Substitutions in a minibinder against NAD synthetase

The target is NAD synthetase from Acetobacteraceae.

Target sequence, possibly a single domain: MAKLHFNGHWKSEFTEDEILASEGFVYLITNTLTGEKYVGRKYVWSKRTQKVPNKIRKKHLRVESNWRSYSGSSKDLTSAIASNGKDNYAFEILSIHPTRSETNFAELQEQVDRRVLSALNDNGEYEYLNKNILGRYFRKR

Starting binder: NDAEARERERMRELRMLARVLREHDRRGNVQALQFLYIILHHFAQQDISPRARRTARALMRGTLRAIRRNQ

Modelled complex:
């Protein structure tokens, strides 16, 4: 039986070790009061350049990102969370991926599967807060 | 140069969209395929290279075929 895990505010079937072994994940954030949703991706690791003590060379370090507390890339979403209270949102990791390229593909596949720019709820309002795909294909306002 | 970089990015995006097409075709997800067609149509209307436009239009035709197969 799959066990639910919490890592930061993220709920998923993945352990911390599994997430840290990945390069990124696809997530779903849901306003639990309205059902309004957002699909995105987050990279688990970043690259940092760090000075060495002798100052002649720089090191490139693999640094854990802020993924544990990350609440999405959309300003509308993060403003809504701040306004409505984080307790009214569910944060879920849908899938983890071994490369940034696979993470990007999985995000796109999920956004297309859910039709994030056009799906409507029962009130005829957009089901998703997503306003673009690939940062280029924008929803009509 | 900047034009070459934009072209590489557009072609990368089209390759991802092609993979999305194949996955939803295998799944038989007609609603997702219909949405993908709309995305590809918008892609083809943008200020992109003739190669990228030809590729987007080929993917649109492939998406229509996939819709037919799965209806």
């Amino acid at each position: 039986m799959a066990k639910l895990h919490f890592n930061g505010h993220w709920k998923s079937e993945f352990t911390e070790d599994e997430i840290l072994a990945s390069e990124g994940f696809v997530y779903l954030i849901t306003n639990t009061l309205t059902g309004e949703k957002y699909v995105g991706r987050k990279y688990v690791w970043s690259k940092r350049t760090q000075k060495v003590p002798n100052k002649i060379r720089k090191k490139h370090l693999r640094v854990e990102s802020n993924w544990r507390s990350y609440s999405g890339s959309s300003k509308d979403l993060t403003s809504a969370i701040a306004s409505n209270g984080k307790d009214n949102y569910a944060f879920e990791i849908l899938s983890i991926h071994p490369t940034r390229s696979e993470t990007n593909f999985a995000e796109l596949q999920e956004q297309v599967d859910r039709r994030v720019l056009s799906a409507l709820n029962d009130n005829g309002e957009y089901e998703y807060l997503n306003k673009n795909i690939l940062g280029r294909y924008f929803r009509k306002r | 140069n900047d034009a070459e970089a934009r072209e590489r990015e557009r072609m990368r995006e089209l390759r991802m969209l092609a993979r999305v097409l194949r996955e939803h075709d295998r799944r038989g997800n007609v609603q997702a395929l219909q949405f993908l067609y709309i995305i590809l149509h918008h892609f083809a209307q943008q200020d992109i290279s003739p190669r990228a436009r030809r590729t987007a239009r080929a993917l649109m035709r492939g998406t229509l075929r996939a819709i037919r197969r799965n209806q």

All structures and binding outcomes here are computed predictions, and none has been measured.

Would the binder substitutions His41Glu and Gln45Arg hurt its grip on the target?

Result: No, predicted binding improves greatly, and this variant becomes the parent, the design on which further substitutions are made. Both positions lie in binder helix 2, and neither keeps in touch with the target before or after, so the contacts do not explain the gain.

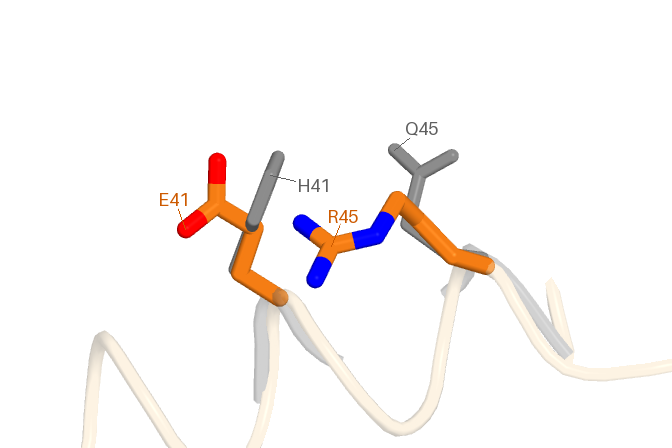
His41Glu and Gln45Arg, with old side chains gray and new ones orange; target residues, blue in other close-ups, are too distant to appear. Throughout, dashed lines are the polar contacts of just the one model drawn; the discussion ignores those that don't recur across predictions.

Is the variant with Glu13Met, Leu17Ser and Ala32Phe an improvement over the parent?

Result: No, it is a large predicted step backward, with no reliable bound structure. In the parent's helix 1, Glu13 forms a salt bridge with target Arg136, and Leu17 rests against target Leu108 and Leu134. Ala32, in helix 2, meets target Val112. Lost charge pairing, lost hydrophobic contact and crowding could each contribute.

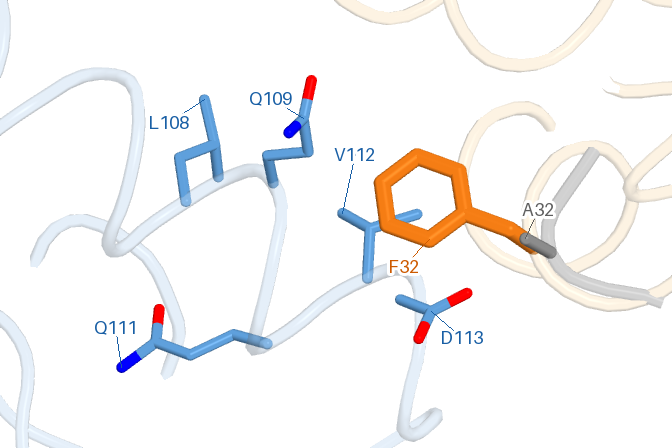
Ala32Phe overlaid on the parent's pose, near target Gln109, Val112 and Asp113.

Only variants that improve binding are worth keeping. Does Phe35Tyr qualify?

Result: It does not; predicted binding goes down. Either ring, projecting from helix 2, lies against target Val112, Arg115, Leu117 and Ile133, and tyrosine adds a hydrogen bond to the Leu117 backbone. That bond may not repay the cost of taking a hydroxyl out of water in this parent.

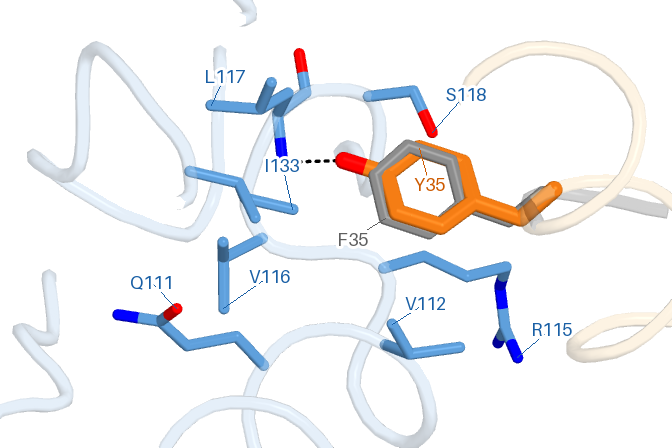
Phe35Tyr among target Val112, Arg115, Leu117 and Ile133.

Would Ala32Leu with Phe43Lys loosen the binder's hold?

Result: Yes, predicted binding weakens sharply, and the binder's placement becomes uncertain. Leucine may be too large where Ala32 meets target Val112, while lysine replaces a helix 2 ring that lay against target Tyr137 with a flexible, charged chain. Either could be responsible.

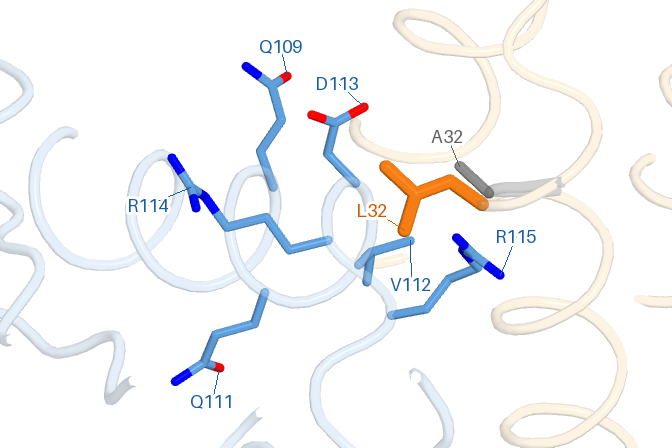
Ala32Leu overlaid on the parent's pose, near target Val112, Asp113 and Arg115.

Does pairing Glu13Trp with Phe43Gln improve on the parent?

Result: No, it is predicted to be far worse, and no dependable complex emerges. Bulky tryptophan cannot reproduce the salt bridge from binder Glu13 to target Arg136, and glutamine gives up the aromatic contact with target Tyr137. Their effects cannot be separated.

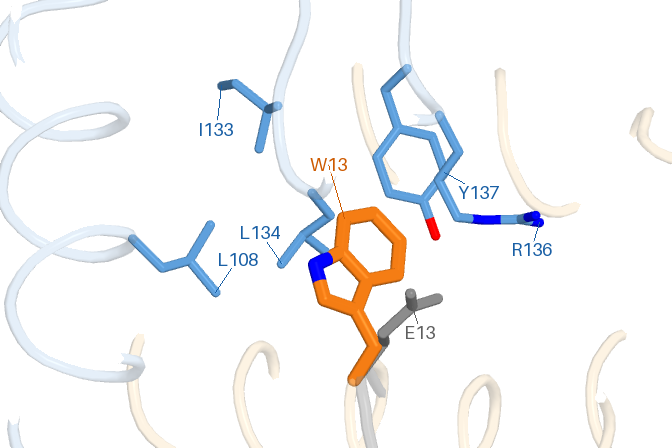
Glu13Trp overlaid on the parent's pose, near target Leu134, Arg136 and Tyr137.

If only stronger binders make the cut, does Val20Ala qualify?

Result: It does not; predicted binding falls steeply, leaving no trustworthy bound arrangement. Val20 in helix 1 nestles among Phe105, Leu108, Gln109 and Val112 on a target helix. Alanine is just two methyl groups smaller, which suggests that filling this largely hydrophobic patch anchors the interface.

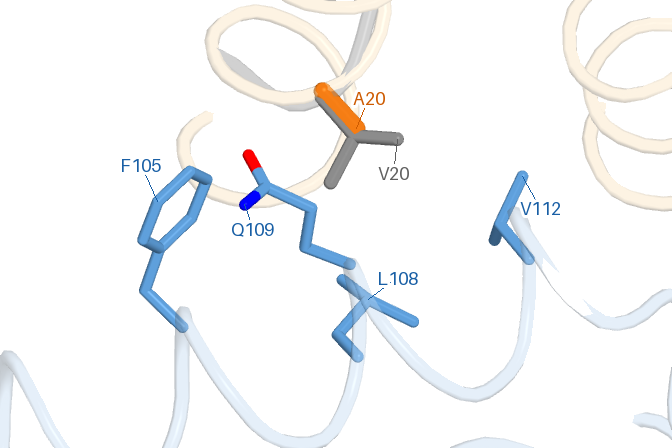
Val20Ala overlaid on the parent's pose, facing target Phe105, Leu108, Gln109 and Val112.

Would Arg27Pro and Leu36Val together hurt binding?

Result: Yes, modelled binding is much weaker, and the docking is unclear. Binder Arg27 only brushes target Gln109 and Asp113, and binder Leu36 grazes target Val112, so direct contacts explain little. The damage may be structural, since proline disrupts helices and valine suits them less well than leucine.

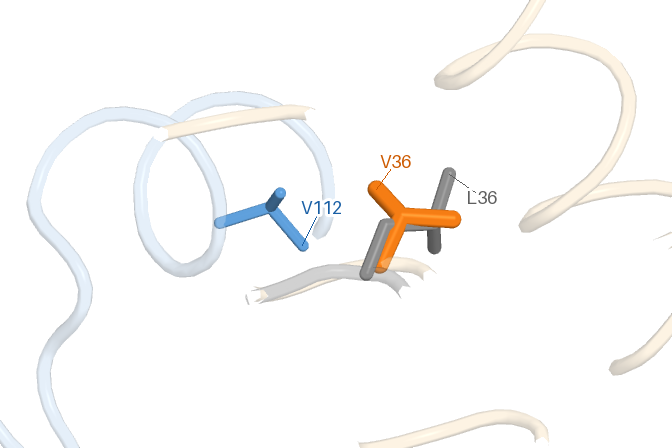
Leu36Val overlaid on the parent's pose, near target Val112.

Is the combination of Glu13Gln, His24Ser and Phe35Tyr an improvement over the parent?

Result: Yes, it is a predicted improvement, and all three substitutions pass into the new parent. Gln13 trades the salt bridge with target Arg136 for a hydrogen bond to the backbone of target Leu134. In helix 1, Ser24 hydrogen-bonds to target Gln109, where histidine leaned on target Asp113. Tyr35 again bonds to the backbone of target Leu117.

Nearby, target Asp113 loses its hydrogen bond with binder Asn29 and gains a salt bridge with binder Arg27. Binder Met16 reaches target Leu108, and binder Ala32 eases off target Val112. Since Phe35Tyr alone was unfavorable, its companions may either outweigh it or help it fit.

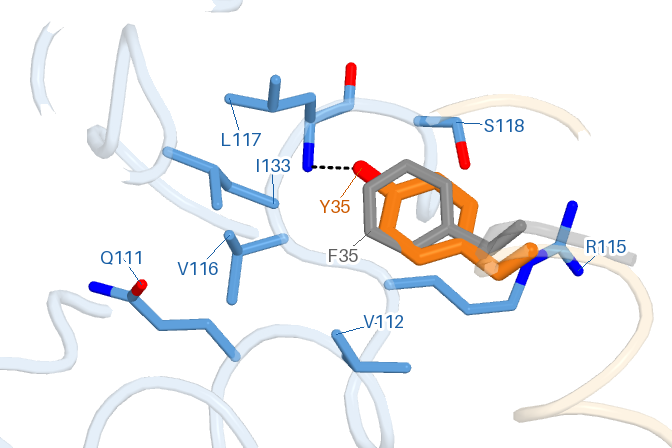
Phe35Tyr beside target Val112, Arg115, Leu117 and Ile133.

A new parent has to bind better. Does Arg19Lys qualify?

Result: It does not; predicted binding is flat, so Arg19 stays in helix 1. Lysine still lies against target Phe105 but loses the salt bridge to target Glu102, while binder Ile39 picks up target Ile133. The bridge appears dispensable here.

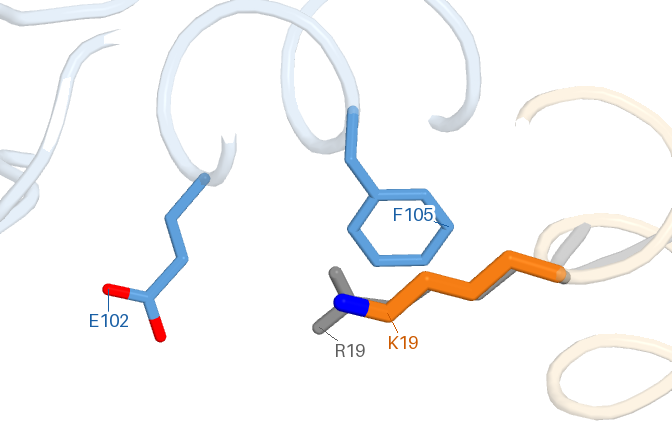
Arg19Lys beside target Glu102 and Phe105.

Would Gln13Lys, Arg19Ile and Ile39Arg weaken the binder's grip?

Result: Yes, the predicted loss is large, with no settled binding mode. In the parent, Gln13 bonds to target Leu134, Arg19 pairs with target Glu102, and Ile39 in helix 2 touches target Tyr137. Besides disturbing these contacts, the variant brings positive charges toward target Arg136, which may repel them.

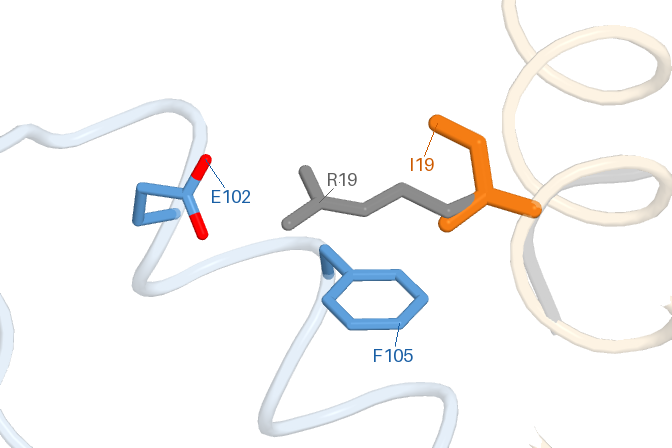
Arg19Ile overlaid on the parent's pose, near target Glu102 and Phe105.

Is the variant with Ser24Asn, Gln31Arg and Tyr35Phe a step forward?

Result: No, predicted binding is far poorer, and the complex is ill defined. Phenylalanine cannot hydrogen-bond to target Leu117, and asparagine may not reproduce serine's bond to target Gln109. Binder Gln31 has no lasting contact in this parent, but arginine there could be repelled by target Arg115. No single cause is isolated.

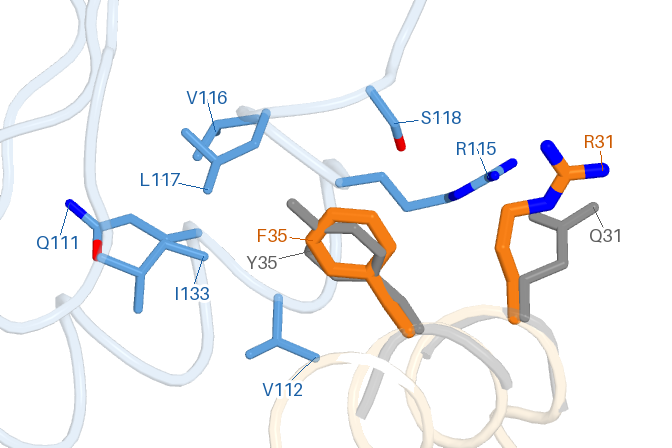
Tyr35Phe and Gln31Arg overlaid on the parent's pose, near target Val112, Arg115 and Leu117.

With better binding as the requirement, does Tyr35Pro qualify?

Result: It does not; predicted binding drops heavily, and the binder cannot be placed reliably. Proline removes the ring that met target Val112, Arg115 and Ile133, along with the bond to target Leu117. It probably distorts helix 2 as well.

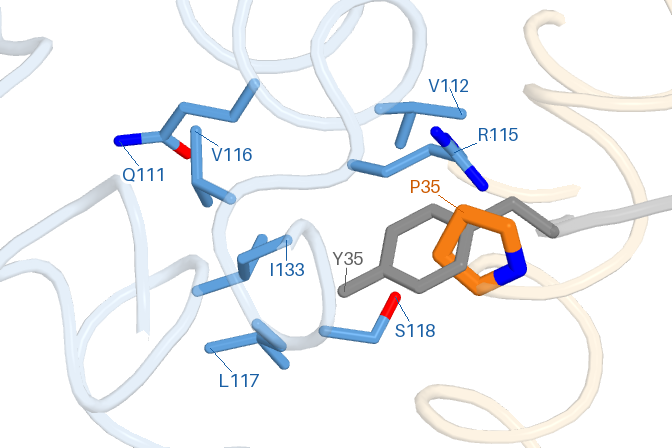
Tyr35Pro with target Val112, Arg115, Leu117 and Ile133.

Would Ile39Asp hurt the binder's hold on the target?

Result: Yes, it is expected to weaken binding severely, and no convincing complex is found. Isoleucine gives target Tyr137 a hydrophobic surface to rest on. Short, charged aspartate likely offers little of that and is costly to shield from water.

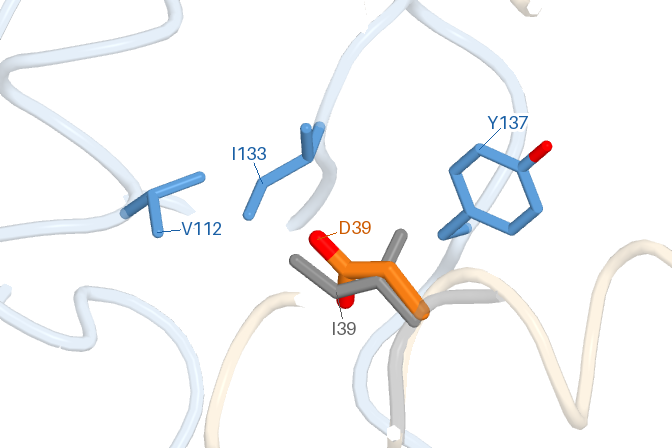
Ile39Asp overlaid on the parent's pose, near target Val112, Ile133 and Tyr137.

Does Arg19Lys with Tyr35Asp improve on the parent?

Result: No, it is a predicted step backward. Asp35 forms a salt bridge with target Arg115 and a hydrogen bond with target Ser118, but abandons target Val112, Leu117 and Ile133. Binder Ala32 regains target Val112, and Lys19 again misses target Glu102. Because Arg19Lys alone was neutral, the likelier cause is position 35, where polar contacts seem not to replace the ring.

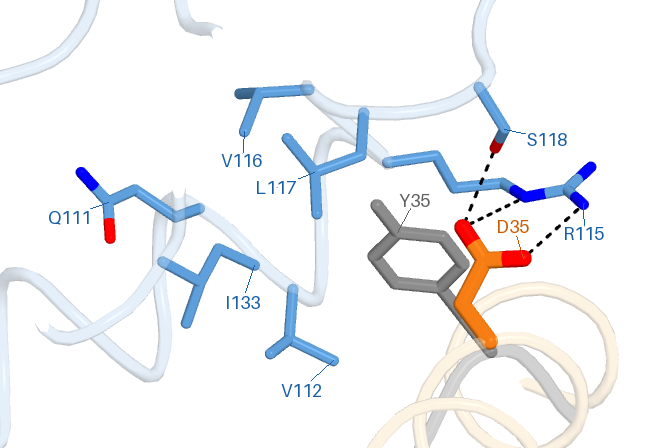
Tyr35Asp among target Val112, Arg115, Ser118 and Ile133.

Only a gain in binding earns a place. Does the variant with Met16Tyr, Tyr35Lys and Gln46Met qualify?

Result: It does not; computed binding is much lower, with no clear bound position. Tyrosine may crowd the spot where Met16 in helix 1 meets target Asn104 and Leu108. Lys35 swaps a ring for a positive charge near target Arg115, while the binder's loop residue Gln46 had only a glancing contact with target Arg136 to lose.

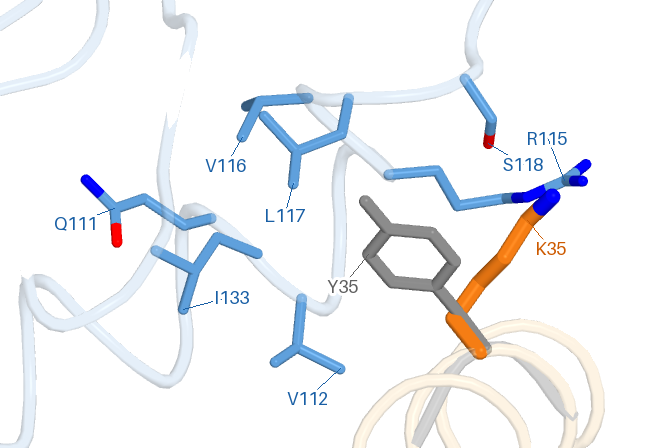
Tyr35Lys overlaid on the parent's pose, near target Val112, Arg115 and Ile133.

Would Met16Glu, Arg27Glu and Phe43Trp loosen the binder's grip?

Result: Yes, predicted binding suffers greatly, and the geometry becomes uncertain. Glu16 brings charge toward hydrophobic target Leu108, Glu27 replaces the salt bridge to target Asp113 with a like charge, and Trp43 enlarges the ring beside target Tyr137. Any of these might contribute.

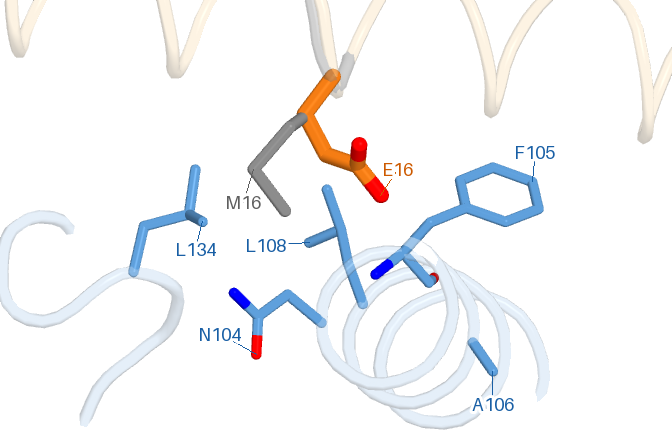
Met16Glu overlaid on the parent's pose, near target Asn104, Phe105 and Leu108.

Is the variant with Glu23Asp, Ala32Leu and Ile39Arg better than the parent?

Result: No, it is a major predicted setback, without a credible bound structure. Aspartate shortens the helix 1 side chain that reaches target Gln109, leucine adds bulk near target Val112 and Asp113, and arginine puts charge against target Tyr137. This fits a preference for a small residue at 32 and a hydrophobic one at 39, without isolating either.

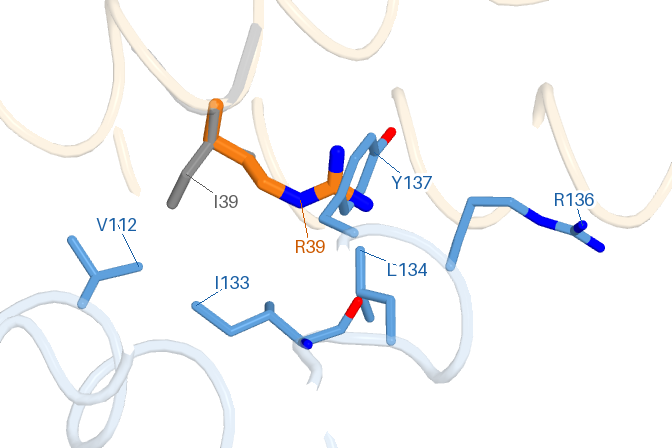
Ile39Arg overlaid on the parent's pose, near target Ile133, Arg136 and Tyr137.

If binding has to improve, does Arg10Glu qualify?

Result: It qualifies; predicted binding goes up, and the variant becomes the parent. Arg10 in helix 1 pressed against target Arg136, holding two positive charges together. Glutamate makes only faint contact there, so the gain probably reflects relief of repulsion.

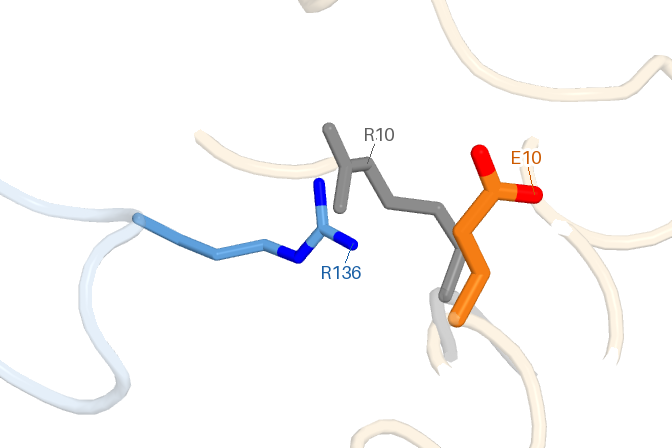
Arg10Glu beside target Arg136.

Would Ala32Ser hurt the binder's grip?

Result: No, binding is predicted to hold steady, and the parent keeps alanine. Ala32 only skims target Val112 and Asp113, whereas serine hydrogen-bonds to Asp113. That bond may merely replace similar bonds to water.

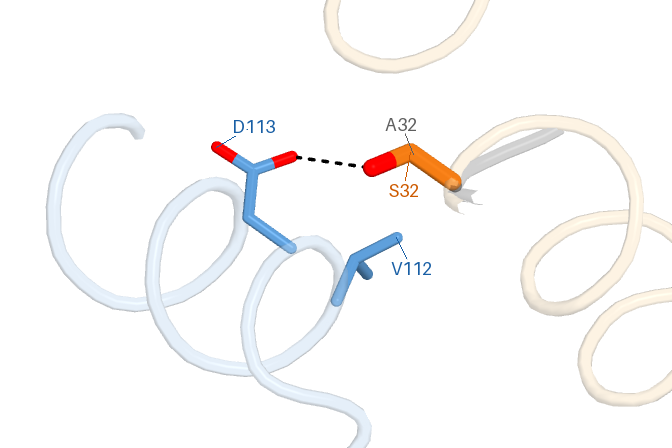
Ala32Ser beside target Val112 and Asp113.

The best design overall carries Arg10Glu, Glu13Gln, His24Ser, Phe35Tyr, His41Glu and Gln45Arg. It is predicted to bind far better than the starting binder, with a confidently modelled interface.

Final binder: NDAEAREREEMRQLRMLARVLRESDRRGNVQALQYLYIILEHFARQDISPRARRTARALMRGTLRAIRRNQ

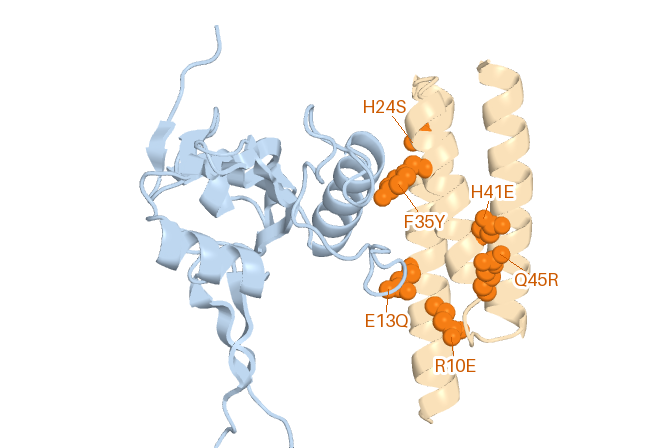
The whole final complex, with the target pale blue, the binder pale orange and side chains that differ from the start as orange spheres.

Against this target, the predictions favor a hydrophobic core supplied by two binder helices. Val20 fills the patch around target Phe105, Leu108 and Val112, with binder Met16 and Leu17 alongside. An aromatic ring at 35 covers target Val112, Arg115 and Ile133, and nonpolar Ile39 meets target Tyr137.

Around that core, they favor glutamate over arginine at binder position 10, near target Arg136. Gln13, Ser24 and Tyr35 are favored as a set, hydrogen-bonding to target Leu134, Gln109 and Leu117, while binder Arg27 pairs with target Asp113. Binder Glu41 and Arg45 help as a pair for reasons the contacts do not reveal. Position 19 accepts arginine or lysine, and position 32 alanine or serine.

The predictions argue against shrinking binder Val20, removing the ring at 35 or placing a charge at 39. Bulk at 32 and replacement of Phe43 also look risky, though that evidence comes only from combined substitutions. An added hydrogen bond or salt bridge does not by itself ensure better predicted binding.